Biochemist: The target is a DUF6894 domain-containing protein from Sphingopyxis: MPRYFFHSSSGQRELDDEGVELRDTDAARVEAARYAGHLLGDNPELINDVDTLRVEVTDEDGCLCCAVLVATVDARRKIERPSPQV

The starting binder is a nanobody: EVQLVESGGGLVQPGGSLTLSCAASGSISSFDYLAWYRQAPGKKRELVAGIYKNGDTTYMDSVKGRFTISRDNAKNSVYLQMNSLRAEDTAVYYCAAREYSNSRLRQYWGQGTLVTVSS

Here is the predicted structure of the unmutated complex.
Amino acid sequence: MPRYFFHSSSGQRELDDEGVELRDTDAARVEAARYAGHLLGDNPELINDVDTLRVEVTDEDGCLCCAVLVATVDARRKIERPSPQV
Amino acid sequence: EVQLVESGGGLVQPGGSLTLSCAASGSISSFDYLAWYRQAPGKKRELVAGIYKNGDTTYMDSVKGRFTISRDNAKNSVYLQMNSLRAEDTAVYYCAAREYSNSRLRQYWGQGTLVTVSS
């Protein structure tokens, strides 16, 4: 089975040098989503920081297969639609 | 470190049954995914069956209806009930556990147990 590497970052990058054998890239994307959800669940303070949580999946050749990004929006800030600027 | 030890492999006739067991040195309730993989001679290792922490199970198509994965958290064990065995089920069977941590996704492997289906 192909091996995929699940790198995470929330300020500092944590490289996965061990990897996990998964059937294909679709399975790797699902696993990345599950892992990102776990990281948020165990570290709820991530939603209070300005940093983005990233889980990046690479194959054995080091090619990026997918990424899961989680970001928060400051609740004290008005959310505005972008306006065209000329 | 987590150690996984498989048992229950052996020689069995086509149409027979075996139960594989995997004992963990620690609590299995903390693992996010427990699974059985197999590797036949000259083939790549393949997922046979898995069970998530929430109880959801997955099976490869060729074993659906014949194999059942289960877990017993009190005994720190995961099982694979194999019924209606066929020659193509001959392989080394590996127990695997997947754990999510704050720094990485980890997968642990047992040493394997041989299943031979032959008359």

Where is the site?

Structural biologist: It spans the target's helical residues Glu31, Arg34, Tyr35, His38 and Leu39, strand residues Phe6 and Ser8, and loop residues Met1 and Glu14 through Leu22. All structures and binding outcomes here are computed, not measured. Numbering is sequential along each chain, and each step modifies the parent, the best design so far.

Biochemist: Gain, loss or no change from p.Arg98Phe?

Structural biologist: A predicted loss. This CDR3 substitution trades a positive charge for an aromatic ring, but neither the starting design nor the variant docks convincingly, so contacts cannot explain it.

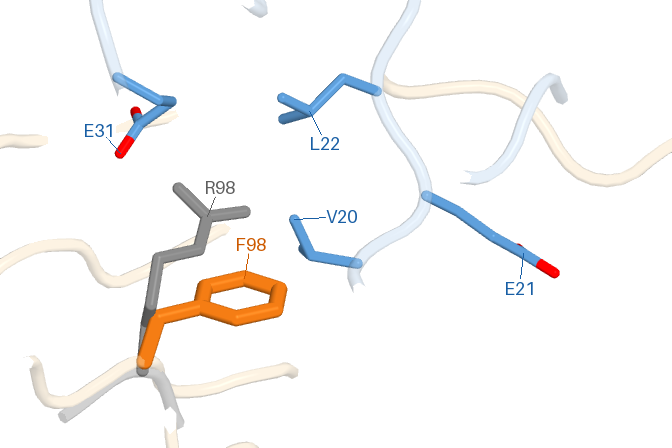
The p.Arg98Phe substitution near target Val20 and Glu31, with the old side chain gray, the new orange and target residues blue. In every panel, a dashed line is a polar contact in that particular model; the text counts only contacts that most of the models share.

Biochemist: Would p.Tyr100Phe with p.Arg104Tyr count as affinity maturation?

Structural biologist: No, predicted affinity erodes. CDR3 loses a hydroxyl and a charge together, and without a reliable pose I cannot blame either substitution.

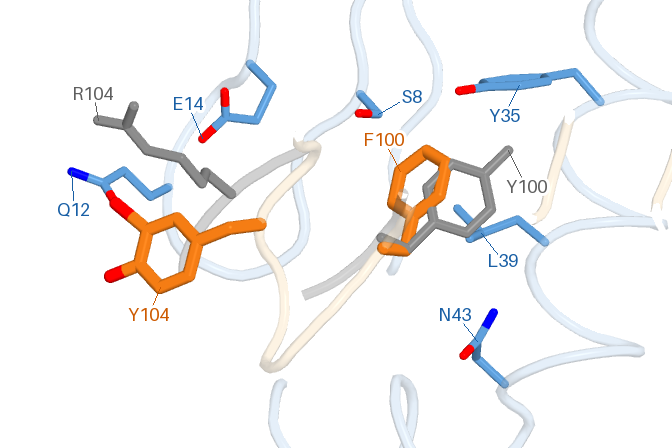
The p.Tyr100Phe and p.Arg104Tyr substitutions near target Glu14, Tyr35 and Leu39, with the old binder overlaid on the new pose.

Biochemist: Briefly, how does p.Leu105Ile change binding?

Structural biologist: It boosts predicted binding and is kept. A well-defined complex emerges, with CDR3's Ile105 against target Phe6, Val20, Glu31 and Tyr35. Branching nearer the backbone may suit this largely hydrophobic patch.

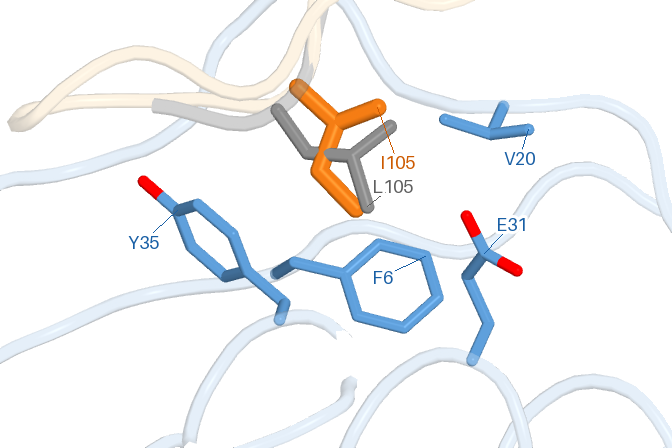
The p.Leu105Ile substitution among target Phe6, Val20, Glu31 and Tyr35.

Biochemist: Does p.Arg106Tyr improve complementarity?

Structural biologist: No, modelled binding worsens sharply. The parent's Arg106, in CDR3, forms a salt bridge with target Glu18, while the variant cannot be placed reliably. That acidic loop probably favors a positive partner.

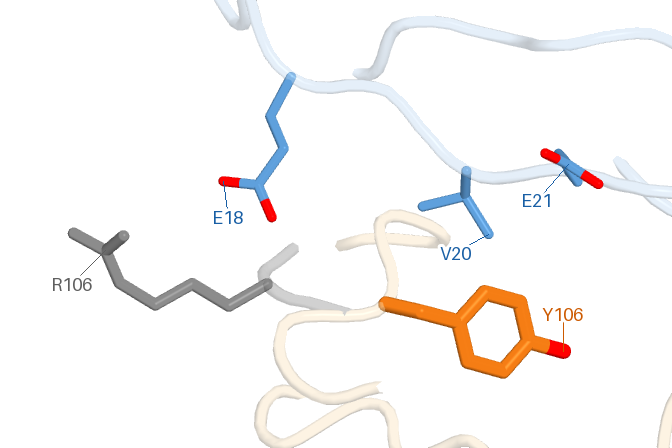
The p.Arg106Tyr substitution overlaid on the parent's pose, near target Glu18, Val20 and Glu21.

Biochemist: What do p.Tyr100Arg and p.Ser103Thr do to binding?

Structural biologist: They are predicted to weaken it greatly. In the parent's CDR3, Tyr100 lies against target Glu31, Arg34, Tyr35 and His38, with a hydrogen bond to Glu31 and a backbone one to His38. Binder Ser103 rests on target Glu14. The variant has no dependable pose. Losing the ring could be costly, but neither substitution is isolated.

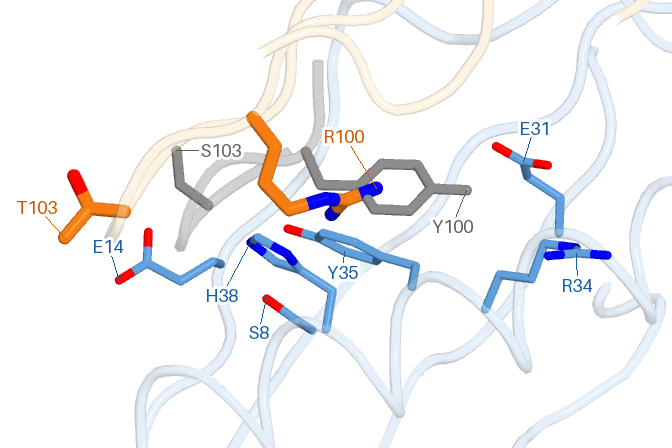
The p.Tyr100Arg and p.Ser103Thr substitutions overlaid on the parent's pose, near target Glu14, Glu31, Arg34 and His38.

Biochemist: Is binding lost with p.Ser101Thr?

Structural biologist: No, a gain is predicted, giving a new parent. Both residues make a backbone hydrogen bond to target Tyr35, so contacts leave the gain unexplained. The added methyl might steady CDR3.

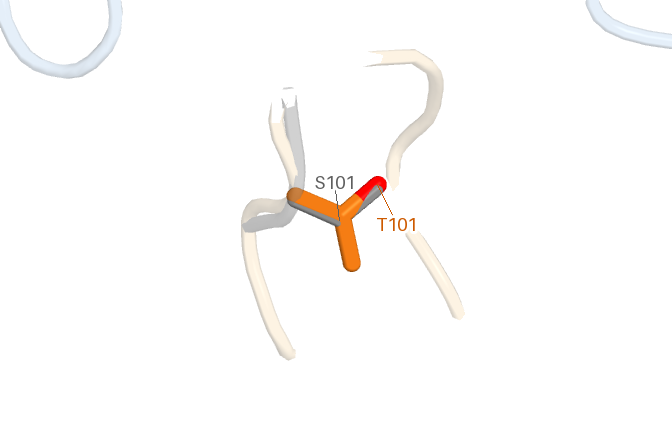
The p.Ser101Thr substitution, with no target residue close enough to show.

Biochemist: Gain, loss or no change from p.Thr101Leu?

Structural biologist: A large predicted loss. The parent's backbone bond to target Tyr35 gives way to an uncertain pose. Perhaps the loop accommodates small, polar serine and threonine better than bulky leucine.

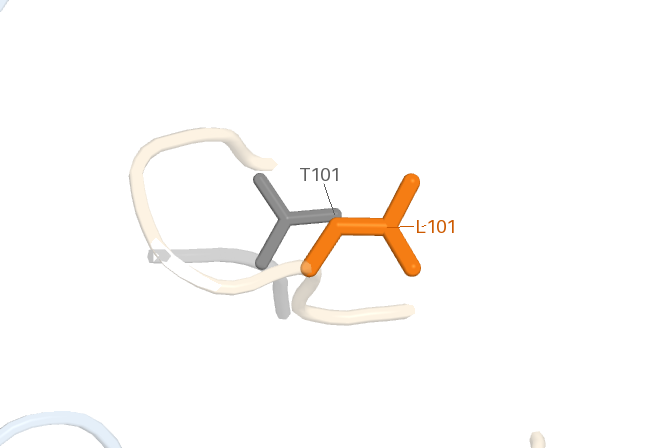
The p.Thr101Leu substitution, with no target residue within drawing range.

Biochemist: Would p.Ile105Leu mature affinity?

Structural biologist: No, computed affinity falls steeply. In this parent, isoleucine touches target Phe6, Val20 and Tyr35; leucine keeps the aromatic neighbors but loses Val20. Since these side chains are isomers, shape seems to matter beyond hydrophobicity.

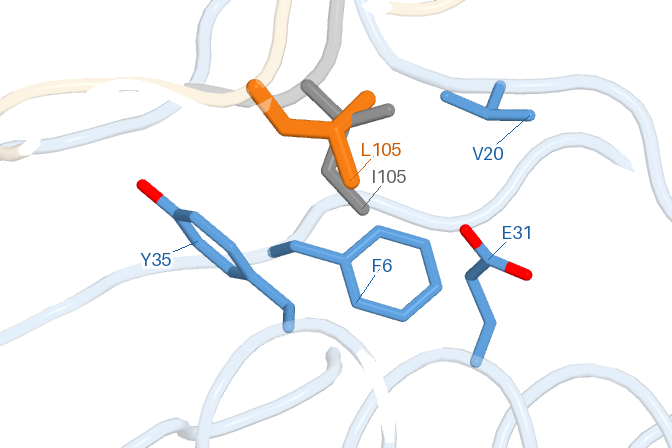
The p.Ile105Leu substitution among target Phe6, Val20, Glu31 and Tyr35.

Biochemist: How does p.Arg104Val change binding?

Structural biologist: It severely erodes predicted binding. Salt bridges to target Asp17 and Glu18 give way to packing against Asp16, while the backbone hydrogen bond to Tyr35 survives. A branched, nonpolar group may sit poorly beside those carboxylates.

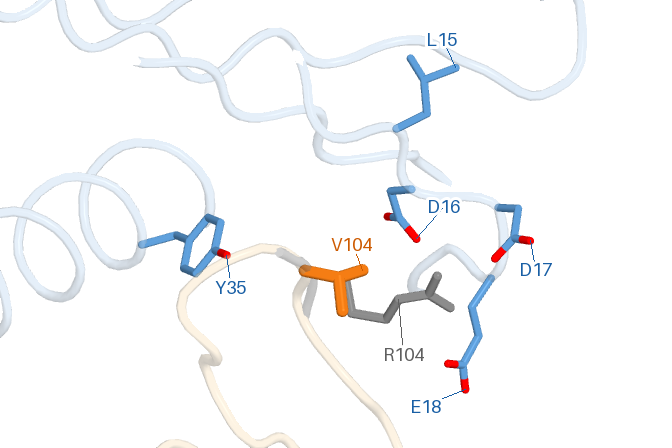
The p.Arg104Val substitution near target Asp16, Asp17, Glu18 and Tyr35.

Biochemist: Does p.Asn102Asp improve the fit?

Structural biologist: No, modelled binding is about the same, so the parent stays. CDR3's Asn102 hydrogen-bonds to target Asn43, whereas aspartate only grazes Ser8, Tyr35, Leu39 and Asn43. That bond apparently contributes little.

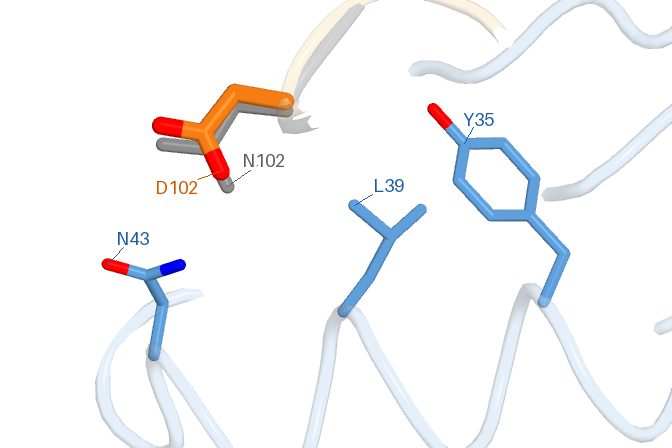
The p.Asn102Asp substitution near target Tyr35, Leu39 and Asn43.

Biochemist: What do p.Asn54Asp and p.Arg104Gly do to binding?

Structural biologist: They strengthen predicted binding, and both carry forward. In CDR2, Asn54 hardly reaches target Arg34, but Asp54 forms a salt bridge with it. Binder Gly104 keeps the backbone bond to target Tyr35 while giving up the bridges to Asp17 and Glu18, and binder Ser103 loses contact with target Glu14. The new charge pair may compensate, or glycine may allow a conformation that valine resists; this step cannot separate them.

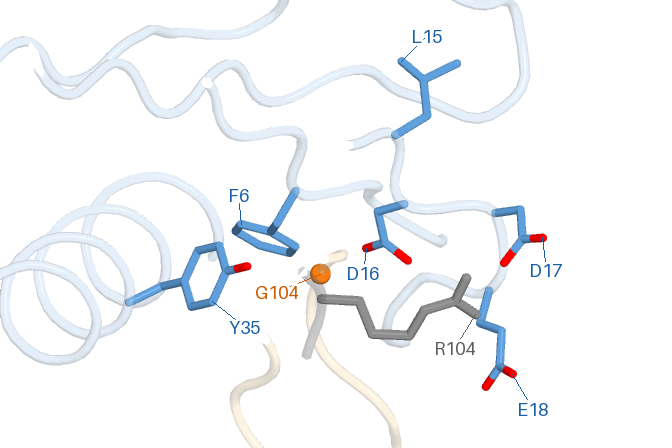
The p.Arg104Gly substitution near target Asp16, Asp17, Glu18 and Tyr35.

Biochemist: Is binding lost with p.Lys53Ser?

Structural biologist: No, it is predicted to hold roughly steady, and the parent stays. Neither residue at this CDR2 position contacts the target consistently, which probably explains the indifference.

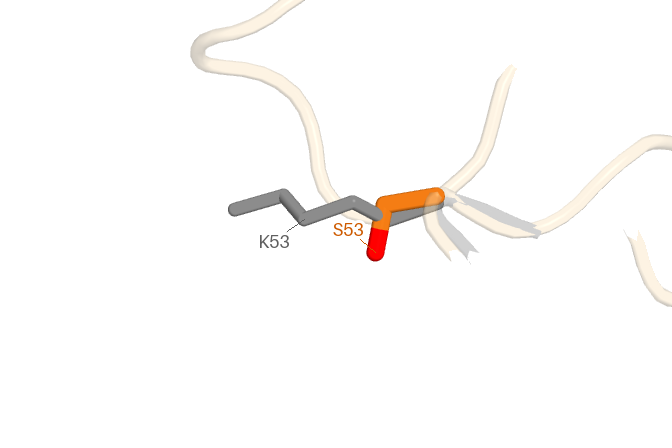
The p.Lys53Ser substitution, with no target residue near enough to draw.

Biochemist: Gain, loss or no change from p.Tyr52Glu?

Structural biologist: A large computed loss. CDR2's Tyr52 hydrogen-bonds to target Glu31 and leans on Arg34. Glutamate bridges to Arg34 instead, but binder Asp54 and Asp56 lose their own bridges to it. Binder Tyr37 also loses its hydrogen bond to target Glu21's backbone, although binder Arg45 and Trp109 gain contact with target Met1. Another carboxylate may simply compete for the same arginine while sacrificing the ring.

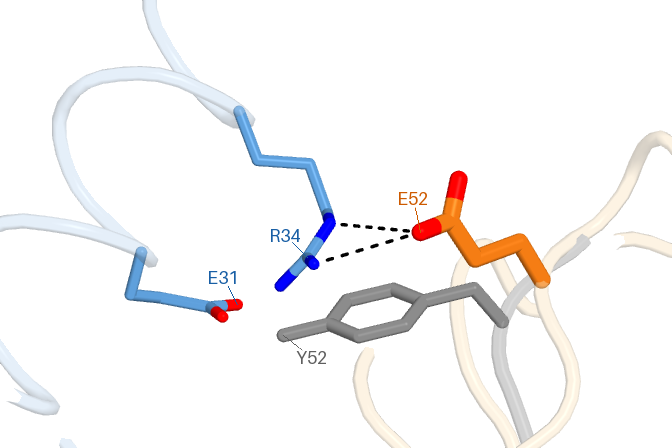
The p.Tyr52Glu substitution beside target Glu31 and Arg34.

Biochemist: Is p.Asn102Ser an affinity-maturing change?

Structural biologist: No, expected affinity stays about flat, and it is not kept. In this parent, Asn102 makes a backbone hydrogen bond to target Ser8; serine merely brushes Ser8, Glu14, Tyr35 and Leu39. The position seems tolerant of small polar residues.

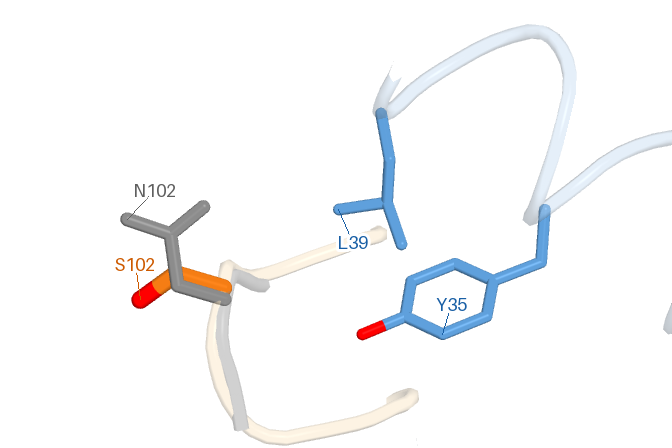
The p.Asn102Ser substitution near target Tyr35 and Leu39.

Biochemist: Put briefly, how does p.Arg98Tyr change binding?

Structural biologist: It erodes modelled binding badly. Binder Arg98 lies against target Val20 and forms a salt bridge with Glu31. Tyrosine touches both, but offers Glu31 a neutral hydrogen bond. Binder Tyr100 and Ile105 lose their packing against that glutamate while Tyr52 gains it, and binder Gln107 gains a hydrogen bond to target Glu21's backbone. With phenylalanine also unfavorable, this position appears to prefer a flexible cation to a ring.

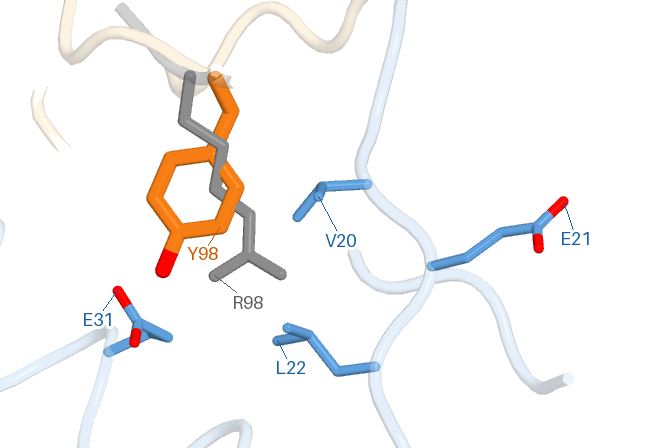
The p.Arg98Tyr substitution near target Val20, Glu21, Leu22 and Glu31.

Biochemist: Do p.Asp32Asn and p.Asn102Ser improve complementarity?

Structural biologist: No, predicted binding worsens. In CDR1, Asn32 hydrogen-bonds to target His38, which aspartate only skims. Binder Ser102 retains the backbone bond to target Ser8, but binder Tyr37 loses contact with target Met1. Since p.Asn102Ser alone is about neutral, suspicion falls on p.Asp32Asn or the combination, though the contacts give no clear cause.

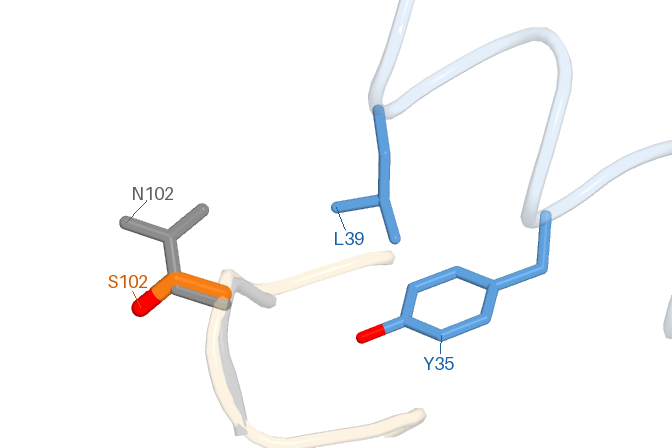
The p.Asn102Ser substitution beside target Tyr35 and Leu39.

Biochemist: Which design comes out best?

Structural biologist: The one carrying p.Asn54Asp, p.Ser101Thr, p.Arg104Gly and p.Leu105Ile, which has a confidently modelled interface and far better predicted binding than the start: EVQLVESGGGLVQPGGSLTLSCAASGSISSFDYLAWYRQAPGKKRELVAGIYKDGDTTYMDSVKGRFTISRDNAKNSVYLQMNSLRAEDTAVYYCAAREYTNSGIRQYWGQGTLVTVSS

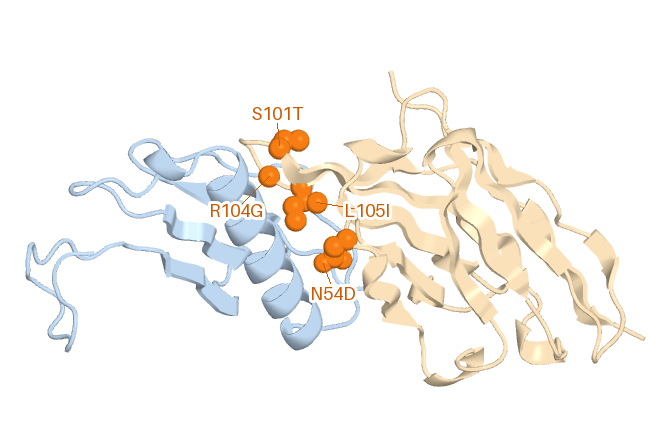
The final complex, with the target pale blue, the binder pale orange and side chains differing from the start as orange spheres.

Biochemist: What does this target want from a binder?

Structural biologist: The predictions favor a CDR3 with isoleucine at 105 against target Phe6, Val20 and Tyr35, tyrosine at 100 along the helix, and arginines at 98 and 106 for target Glu31 and the Asp16 to Glu18 loop, respectively. Small residues at 101, 102 and 104 supply backbone hydrogen bonds, with threonine preferred at 101 and glycine at 104 supported only alongside Asp54.

In CDR2, they favor tyrosine at 52, with aspartates at 54 and 56 facing target Arg34. Framework Tyr37, Arg45 and Leu47 complete the interface around target Met1 and Glu21.

They argue against aromatics replacing the binder's Arg98 or Arg106, leucine at 101 or 105, valine at 104, and glutamate at 52, where a new salt bridge comes at the expense of existing ones.